Side-chain swaps in an antibody Fv directed at a Sphingobacteriaceae phosphoribosylpyrophosphate synthetase

Target sequence: METRHNYETADVALAKLQQMGYNIDYNIEFDEIYSNTEEYQIDYLYRYEGSSNPDDESTVYGISNPTNGKKGVFVVGNLSLIEGKKRDIILNLELKYKNKST

Starting Fv: VH: EVQLVQSGAEVKKPGSSVKVSCKASGYTFTDSYISWVRQAPGQGLEWMGEIDPKDGTTYYAQKFQGRVTITADESTSTAYMELSSLRSEDTAVYYCARLLGDSRIILYWGQGTLVTVSS VL: NFMLTQPHSVSESPGKTVTISCTRSSGNAGGFSIQWYQQRPGSAPTTVIYRFFFRPSGVPDRFSGSIDSSSNSASLTISGLKTEDEADYYCQSYDSSVNYHVFGGGTKLTVL

Predicted structure:
């Protein structure tokens, strides 16, 4: 059972993460994650479930690399619409996040 | 470096059509949408439509529906915008722009193409 | 559709700080982001802020963005103003309900 959600819209989630030092946009810099997936983790997951439009930015991930201290965000409307490799990486990180939250 | 290079300025007569090209480089062409935005002299920015080059899906602003056609040619990494039934109020600079990855965020702009519609 | 409202013009002296607001006309679209574009006279727009706060490569850190979610607005702040910052500034957002990109009316920044 997964229940660890922060119900915030993207604008609120991004403001909180910016304040916590999550300053990289991994939507642009995803190659860093792709190259060393094992070094990255999700620290925060914000999901707004009131939207039915798959193009809405309804999920915000706070992602960090403890090895190098970098922190950033990844923003998506519907994860199923992301290209295969990128989606698989994010789903794996999300699984690890949920397991740690239990 | 992401670059969007547009075709040169055009002078057109009312009732004709114009087709502006936008050649993309510095990224994988099918990874993001291309939008078209115009700016009439002394006016603000006005969105016209966009295309997903991956599958040819298009969205058009209602104002231009029926007059605008946006296409993409993956083999040349080039997007096109064609505007038909030109009127004098279509005189504007036409910009193509690349969106950010899977997002609908307009991030990189072409240099613009002036289209002048006059007799 | 929502509209984005900006002041028509702002002015400030070199070395000072200016803030340009962008207010969305209706409340309930969750999860939209605001972009900011700079357009110098005779030139194409360039992106100075996207997704509320992020700067594209090459944009100086004296350009910053902020959100006020309670007032459904965002702001562009330019510190250490230079004469080269004199330009038109547009905010923009995406309305996913109608697949439409909305631009603000633009703000003319004059550096006196």
């Amino acid at each position: 059972m997964e229940t660890r959600h922060n119900y915030e819209t993207a604008d609120v989630a991004l403001a909180k993460l910016q304040q916590m030092g999550y300053n990289i946009d991994y939507n642009i810099e995803f190659d860093e994650i792709y190259s060393n997936t094992e070094e990255y983790q999700i620290d925060y997951l914000y999901r707004y479930e009131g939207s039915s439009n798959p193009d809405d930015e309804s999920t915000v991930y706070g992602i960090s690399n403890p090895t190098n201290g970098k922190k950033g965000v990844f923003v998506v409307g519907n994860l199923s619409l992301i290209e295969g490799k990128k989606r698989d990486i994010i789903l794996n990180l999300e699984l690890k996040y949920k397991n740690k939250s239990t | 470096e992401v670059q969007l290079v547009q075709s040169g300025a055009e002078v057109k007569k009312p009732g004709s059509s114009v087709k502006v090209s936008c050649k993309a480089s510095g990224y994988t062409f099918t990874d993001s949408y291309i939008s078209w935005v115009r700016q009439a002299p002394g006016q603000g920015l006005e969105w016209m439509g966009e295309i997903d080059p991956k599958d040819g899906t298009t969205y058009y602003a209602q104002k231009f529906q029926g007059r605008v056609t946006i296409t993409a040619d993956e083999s040349t990494s080039t997007a096109y915008m064609e505007l038909s039934s030109l009127r004098s109020e279509d005189t504007a600079v036409y910009y193509c722009a690349r969106l950010l990855g899977d997002s609908r965020i307009i991030l990189y702009w072409g240099q613009g193409t002036l289209v002048t519609v006059s007799s | 559709n929502f509209m984005l409202t900006q002041p028509h013009s702002v002015s400030e002296s070199p070395g000072k700080t200016v803030t340009i607001s962008c207010t969305r006309s209706s409340g309930n679209a969750g999860g939209f982001s605001i972009q900011w574009y700079q357009q110098r006279p005779g030139s194409a727009p360039t992106t100075v802020i996207y997704r509320f706060f992020f700067r594209p490569s090459g944009v100086p850190d004296r350009f910053s963005g902020s959100i006020d979610s309670s007032s459904n607005s965002a702001s562009l702040t330019i510190s250490g103003l230079k004469t080269e910052d004199e330009a038109d500034y547009y905010c923009q957002s995406y309305d996913s309900s109608v697949n439409y990109h909305v631009f603000g009316g633009g703000t003319k920044l004059t550096v006196l």

The site on the synthetase comprised a helical face (Ala10, Asp11, Leu14, Gln18), a hydrophobic strand (Val73 to Val76) and loops bearing the acidic Asp25, Asp55, Asp56 and Glu83. Target residues are unprefixed, whereas H: and L: mark the binder's heavy and light chains, each numbered sequentially. All structures and binding effects were computed, not measured in a laboratory. Each variant was compared with the parent sequence, the best design at that point.

Variant 1. L:Phe53→Ser removed a CDR-L2 ring that lay against Leu14 and Gln18. With this swap, predicted affinity stayed about where it was, and the parent sequence was retained. Serine hydrogen-bonded to Gln18, perhaps offsetting the lost packing.

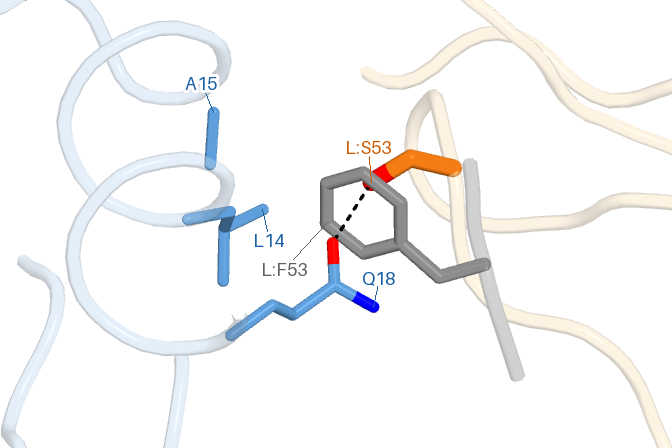
L:Phe53→Ser beside Leu14, Ala15 and Gln18, with the old side chain gray, the new one orange and target residues blue. Throughout, dashed lines are the polar contacts of just the one model drawn; only those that persist from model to model count as bonds in the text.

Variant 2. L:Gly31→Asp/L:Ser33→Ile altered CDR-L1, where both residues grazed Glu57 and the glycine also brushed Ala10. The pair weakened predicted binding and was dropped. The variant could not be placed reliably on the target, so contacts offered no explanation.

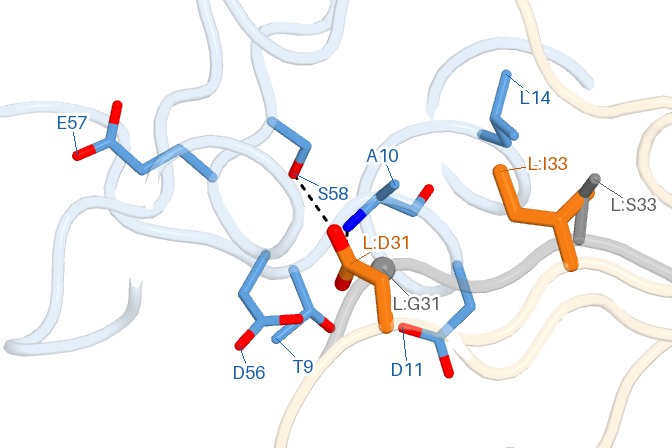
L:Gly31→Asp/L:Ser33→Ile near Ala10, Asp56 and Glu57.

Variant 3. L:Phe53→His exchanged the ring resting on Leu14 and Gln18 for a more polar one. Introducing it left computed affinity essentially unchanged, and it was not kept. Histidine preserved both contacts. Together with the serine result, this suggested a tolerant position.

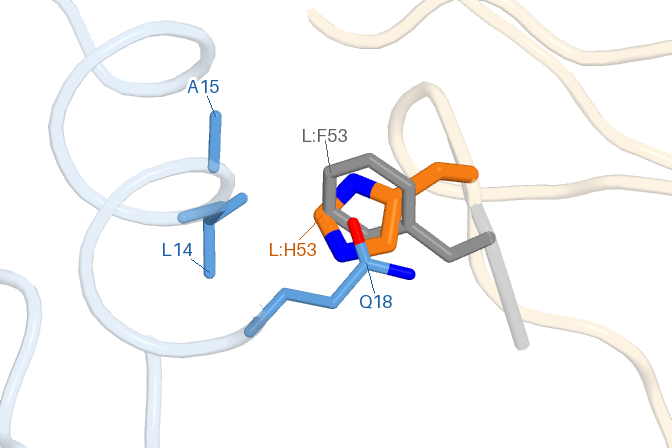
L:Phe53→His beside Leu14, Ala15 and Gln18.

Variant 4. H:Asp102→Glu/L:Phe54→Met changed a CDR-H3 residue touching Ile82 and a CDR-L2 ring covering Asn23, Ile24, Asp25 and Val73. With both swaps, predicted affinity rose, and this became the parent sequence. The glutamate formed a salt bridge with Lys86, hydrogen-bonded to Asn27 and lay against Phe74 and Ile82, while the methionine kept only Asp25. Glutamate's longer reach was a plausible cause, but neither swap was tested alone.

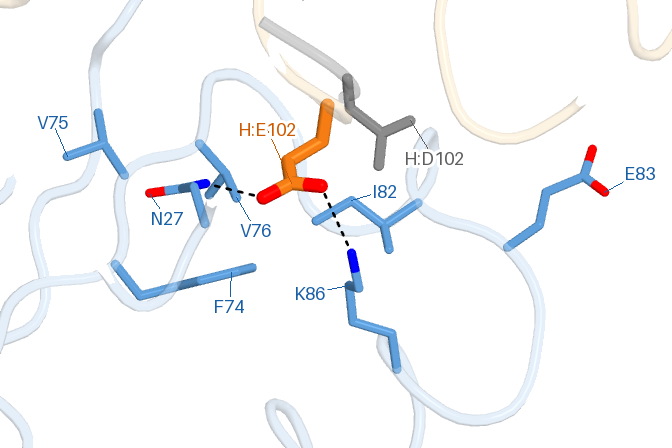
H:Asp102→Glu among Asn27, Phe74, Ile82 and Lys86.

Variant 5. L:Ser96→Pro replaced a CDR-L3 serine that hydrogen-bonded to Asp56 and, through its backbone, to Asn53. The swap weakened modelled binding and was discarded. Proline, which has neither a hydroxyl nor a backbone NH, merely rested against Asp55, so the lost hydrogen bonds probably mattered.

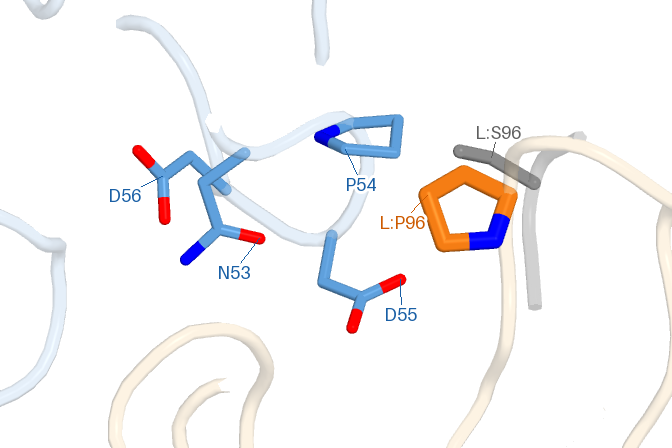
L:Ser96→Pro near Asn53, Asp55 and Asp56.

Variant 6. L:Phe52→Ile removed a CDR-L2 ring spanning Ala10, Asp11 and Leu14. Introducing it decreased predicted affinity, so phenylalanine stayed. Isoleucine reached only Asp11, suggesting that a smaller, branched side chain could not cover the helix as a flat ring did.

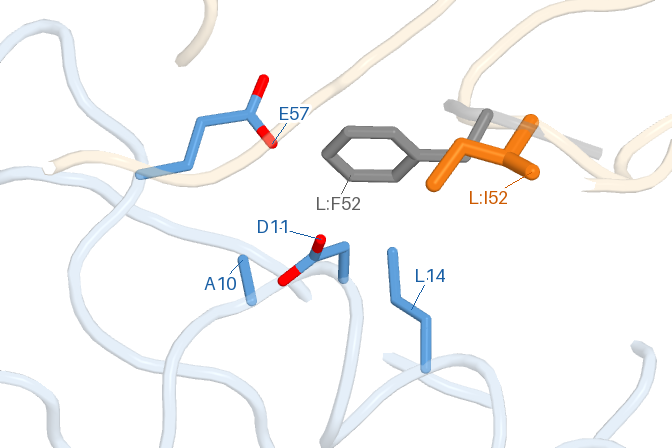
L:Phe52→Ile beside Ala10, Asp11 and Leu14.

Variant 7. L:Tyr50→Asn shortened a framework residue that lay against Asp25 and Ile28 and hydrogen-bonded to the former. With asparagine, computed affinity fell, and the swap was dropped. A hydrogen bond to Asp25 survived, but both this position and H:Leu100 lost Ile28. The ring probably supported the surrounding hydrophobic packing.

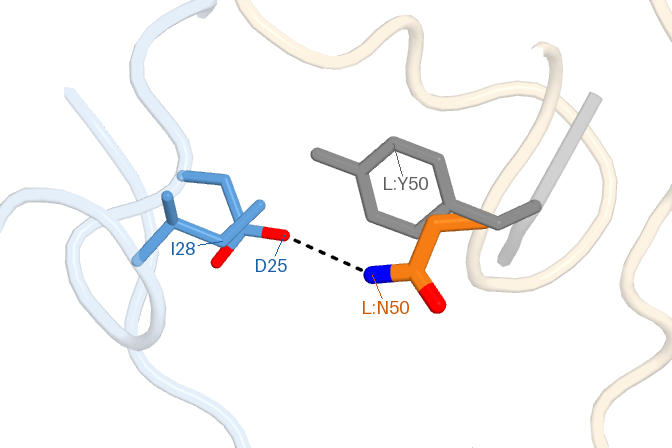
L:Tyr50→Asn beside Asp25 and Ile28.

Variant 8. L:Ser97→Thr added a methyl group to a CDR-L3 residue that scarcely reached Asn53. The swap left predicted binding about the same and was not adopted. Threonine remained equally peripheral, which likely explained its neutrality.

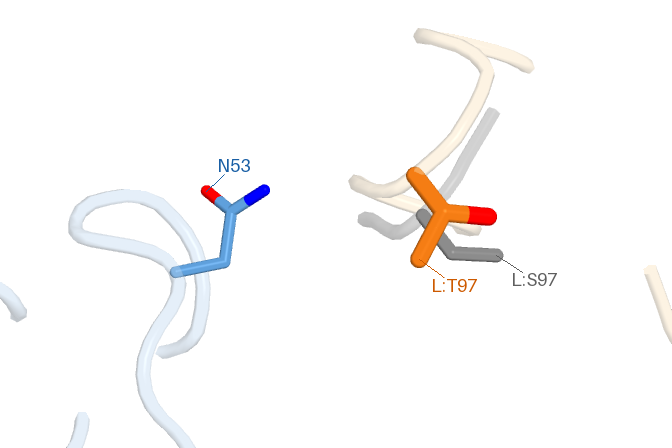
L:Ser97→Thr near Asn53.

Variant 9. H:Ile105→His replaced a CDR-H3 residue in marginal contact with Glu57. Introducing it greatly decreased predicted affinity, and the parent sequence stood. No dependable bound arrangement emerged. Isoleucine may have helped shape the loop, but its target contacts did not explain the loss.

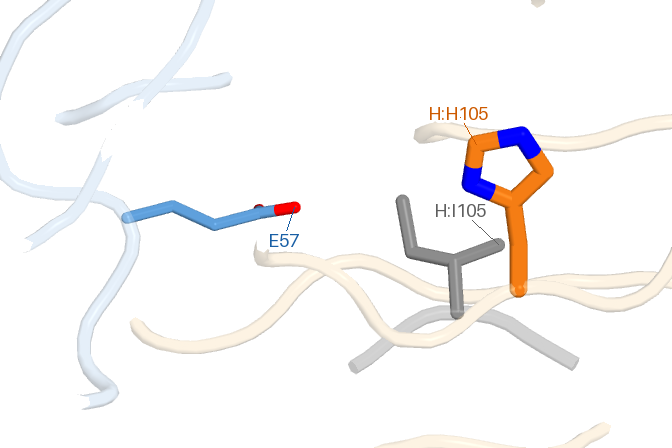
H:Ile105→His near Glu57, overlaid on the pose of the parent sequence.

Variant 10. H:Ser103→Asp placed a carboxylate at a CDR-H3 position that skimmed Glu57. With this swap, modelled affinity rose, and it was carried forward. Aspartate settled against Val75 and Val76, H:Glu102 gained a main-chain hydrogen bond with Gly77, and H:Arg104 met Leu81 while losing its salt bridge to Asp55. Better seating of the loop apparently outweighed that loss and a new approach of H:Asp52 to the like-charged Glu83.

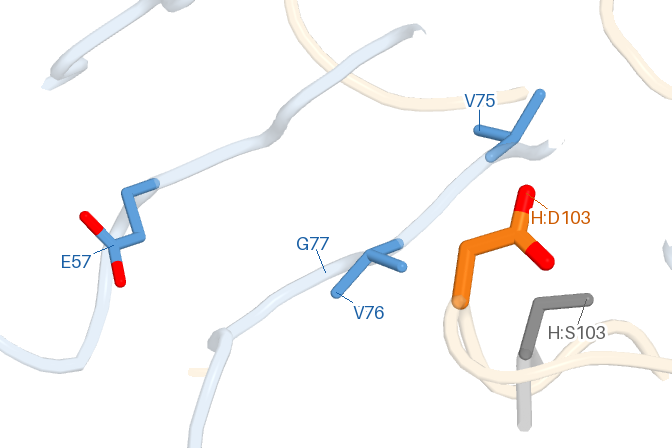
H:Ser103→Asp beside Glu57, Val75, Val76 and Gly77.

Variant 11. L:Asn28→Ser/L:Gly31→Asp altered CDR-L1, where the asparagine brushed Thr9 and Tyr48 and the glycine backbone hydrogen-bonded to Ser58. The pair weakened computed binding and was set aside. Both new residues hydrogen-bonded to Ser51, and the aspartate also to Tyr48. However, L:Gly30 lost its main-chain bonds to Ala10 and Asp11, possibly a poor exchange.

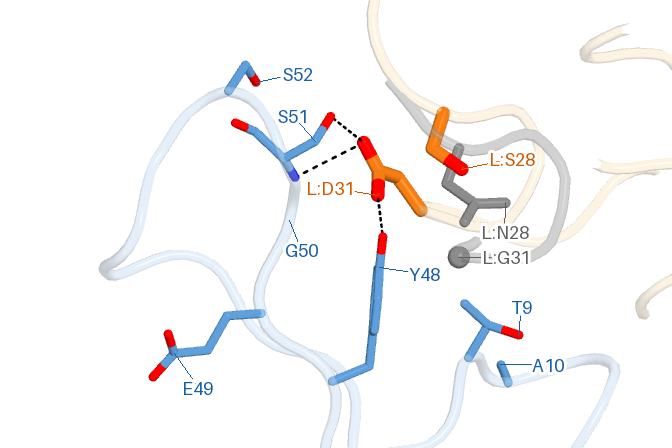
L:Asn28→Ser/L:Gly31→Asp near Thr9, Tyr48 and Ser51.

Variant 12. L:Gly31→Asp alone replaced the glycine bonded to Ser58. Introducing it decreased predicted affinity, so glycine remained. Aspartate again hydrogen-bonded to Tyr48 and Ser51, but neighboring L:Phe32 lost its packing against Tyr48, Asp56 and Glu57. A carboxylate may have drawn the loop out of position beside this acidic surface.

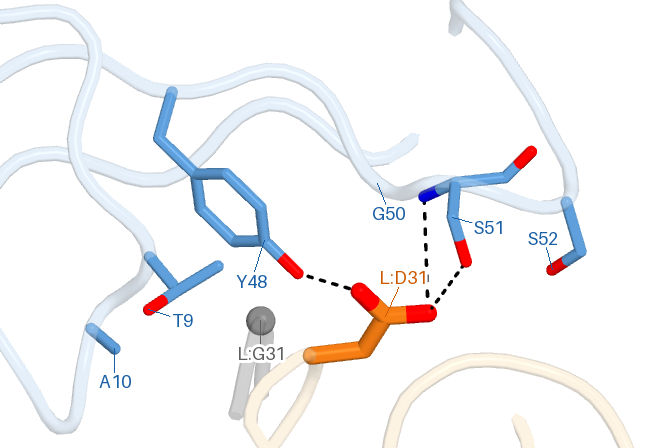
L:Gly31→Asp near Tyr48, Gly50 and Ser51.

Variant 13. H:Gly101→Arg added a long, basic side chain where CDR-H3 only grazed Asn27. With arginine, predicted affinity rose, giving a new parent sequence. It formed a salt bridge with Glu83. Pairing that charge, which lay near H:Asp52, probably outweighed the contacts H:Glu102 lost with Asn27 and Ile82.

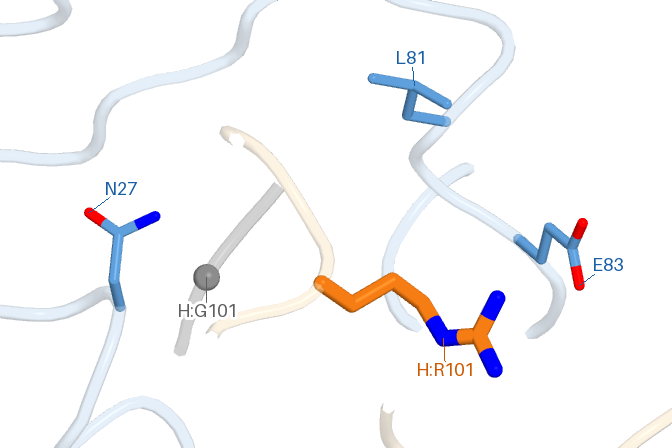
H:Gly101→Arg among Asn27, Leu81 and Glu83.

Variant 14. L:Phe52→Val shrank the residue covering Ala10, Asp11 and Leu14. The swap sharply weakened modelled binding and was discarded. Valine hardly reached even Asp11, and L:Gly30 lost its main-chain bonds to the helix. As with isoleucine, inadequate coverage of the helix was the likely cause.

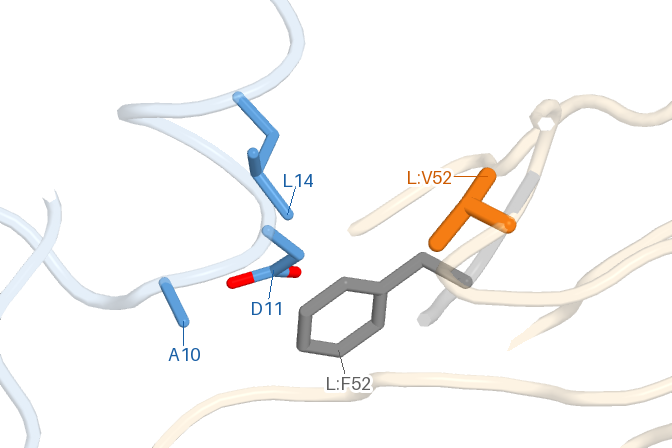
L:Phe52→Val beside Ala10, Asp11 and Leu14.

Variant 15. L:Arg51→Tyr replaced a CDR-L2 arginine that formed a salt bridge with Asp25 and contacted Leu14, Asn27 and Val75. Introducing it greatly decreased computed affinity, and arginine was retained. Tyrosine kept only Val75, the Fv shifted, and H:Glu102 lost its bond to Gly77. Arginine's charge and reach seemed to help position the whole binder.

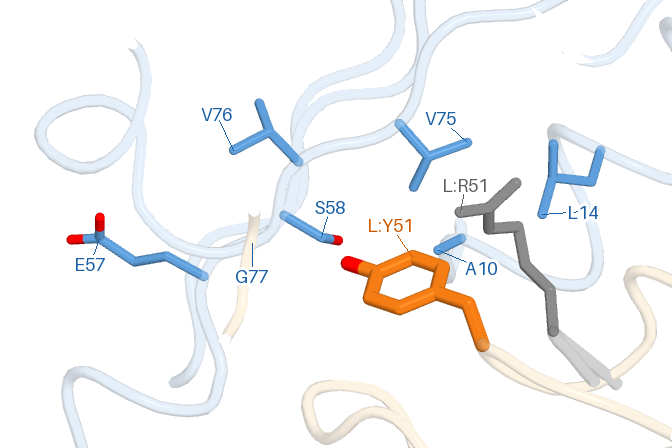
L:Arg51→Tyr among Leu14, Glu57 and Val75.

Variant 16. L:Gly31→Tyr added a ring where glycine lightly touched Thr9, Ala10, Tyr48 and Ser58. With tyrosine, predicted affinity stayed roughly level, and the parent sequence stood. The ring lay against Thr9 and Tyr48, perhaps compensating for L:Phe32 losing Gly50, Glu57 and Ser58. Bulk alone therefore seemed unlikely to explain the earlier aspartate penalty.

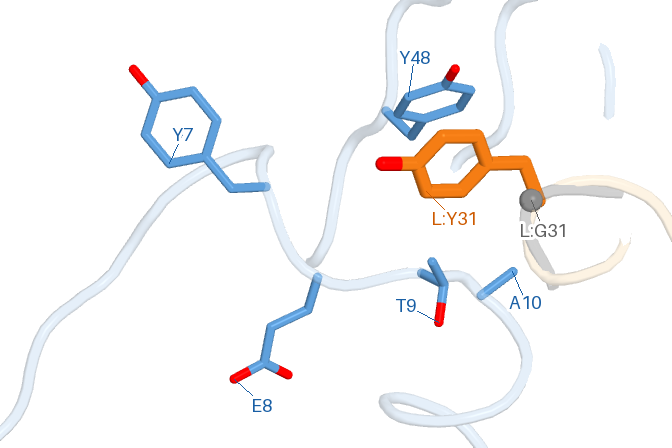
L:Gly31→Tyr near Thr9, Ala10 and Tyr48.

The best design was variant 13, carrying H:Gly101→Arg/H:Asp102→Glu/H:Ser103→Asp/L:Phe54→Met. It was predicted to bind far better than the starting Fv, with a confidently modelled interface.

Final Fv: VH: EVQLVQSGAEVKKPGSSVKVSCKASGYTFTDSYISWVRQAPGQGLEWMGEIDPKDGTTYYAQKFQGRVTITADESTSTAYMELSSLRSEDTAVYYCARLLREDRIILYWGQGTLVTVSS VL: NFMLTQPHSVSESPGKTVTISCTRSSGNAGGFSIQWYQQRPGSAPTTVIYRFFMRPSGVPDRFSGSIDSSSNSASLTISGLKTEDEADYYCQSYDSSVNYHVFGGGTKLTVL

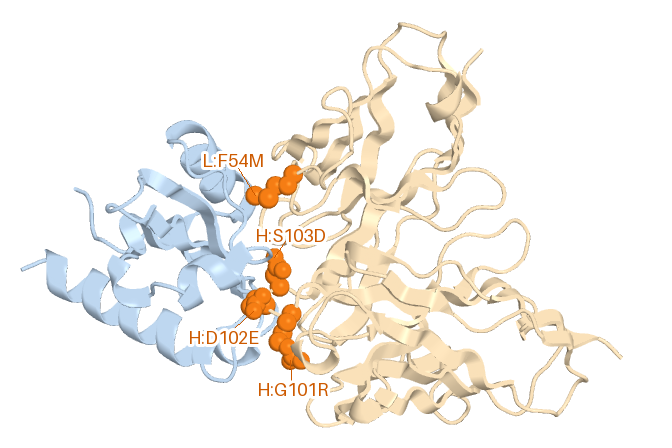
The final complex, with the target pale blue, the binder pale orange and side chains differing from the start as orange spheres.

The predictions favored a light chain with an aromatic ring at L:52 covering the helix, arginine at L:51 and tyrosine at L:50 engaging Asp25, and a hydrogen-bonding serine at L:96 facing Asp56. In CDR-H3 they favored arginine at H:101 for Glu83 and aspartate at H:103 against Val75. Glutamate at H:102 reached Lys86, although its contribution was never separated from that of L:Met54. Positions L:53 and L:97 tolerated the swaps tried. The predictions argued against smaller branched residues at L:52, tyrosine at L:51, asparagine at L:50, proline at L:96 and histidine at H:105. They also disfavored aspartate at L:31, whose new hydrogen bonds came with lost contacts at L:Gly30 or L:Phe32.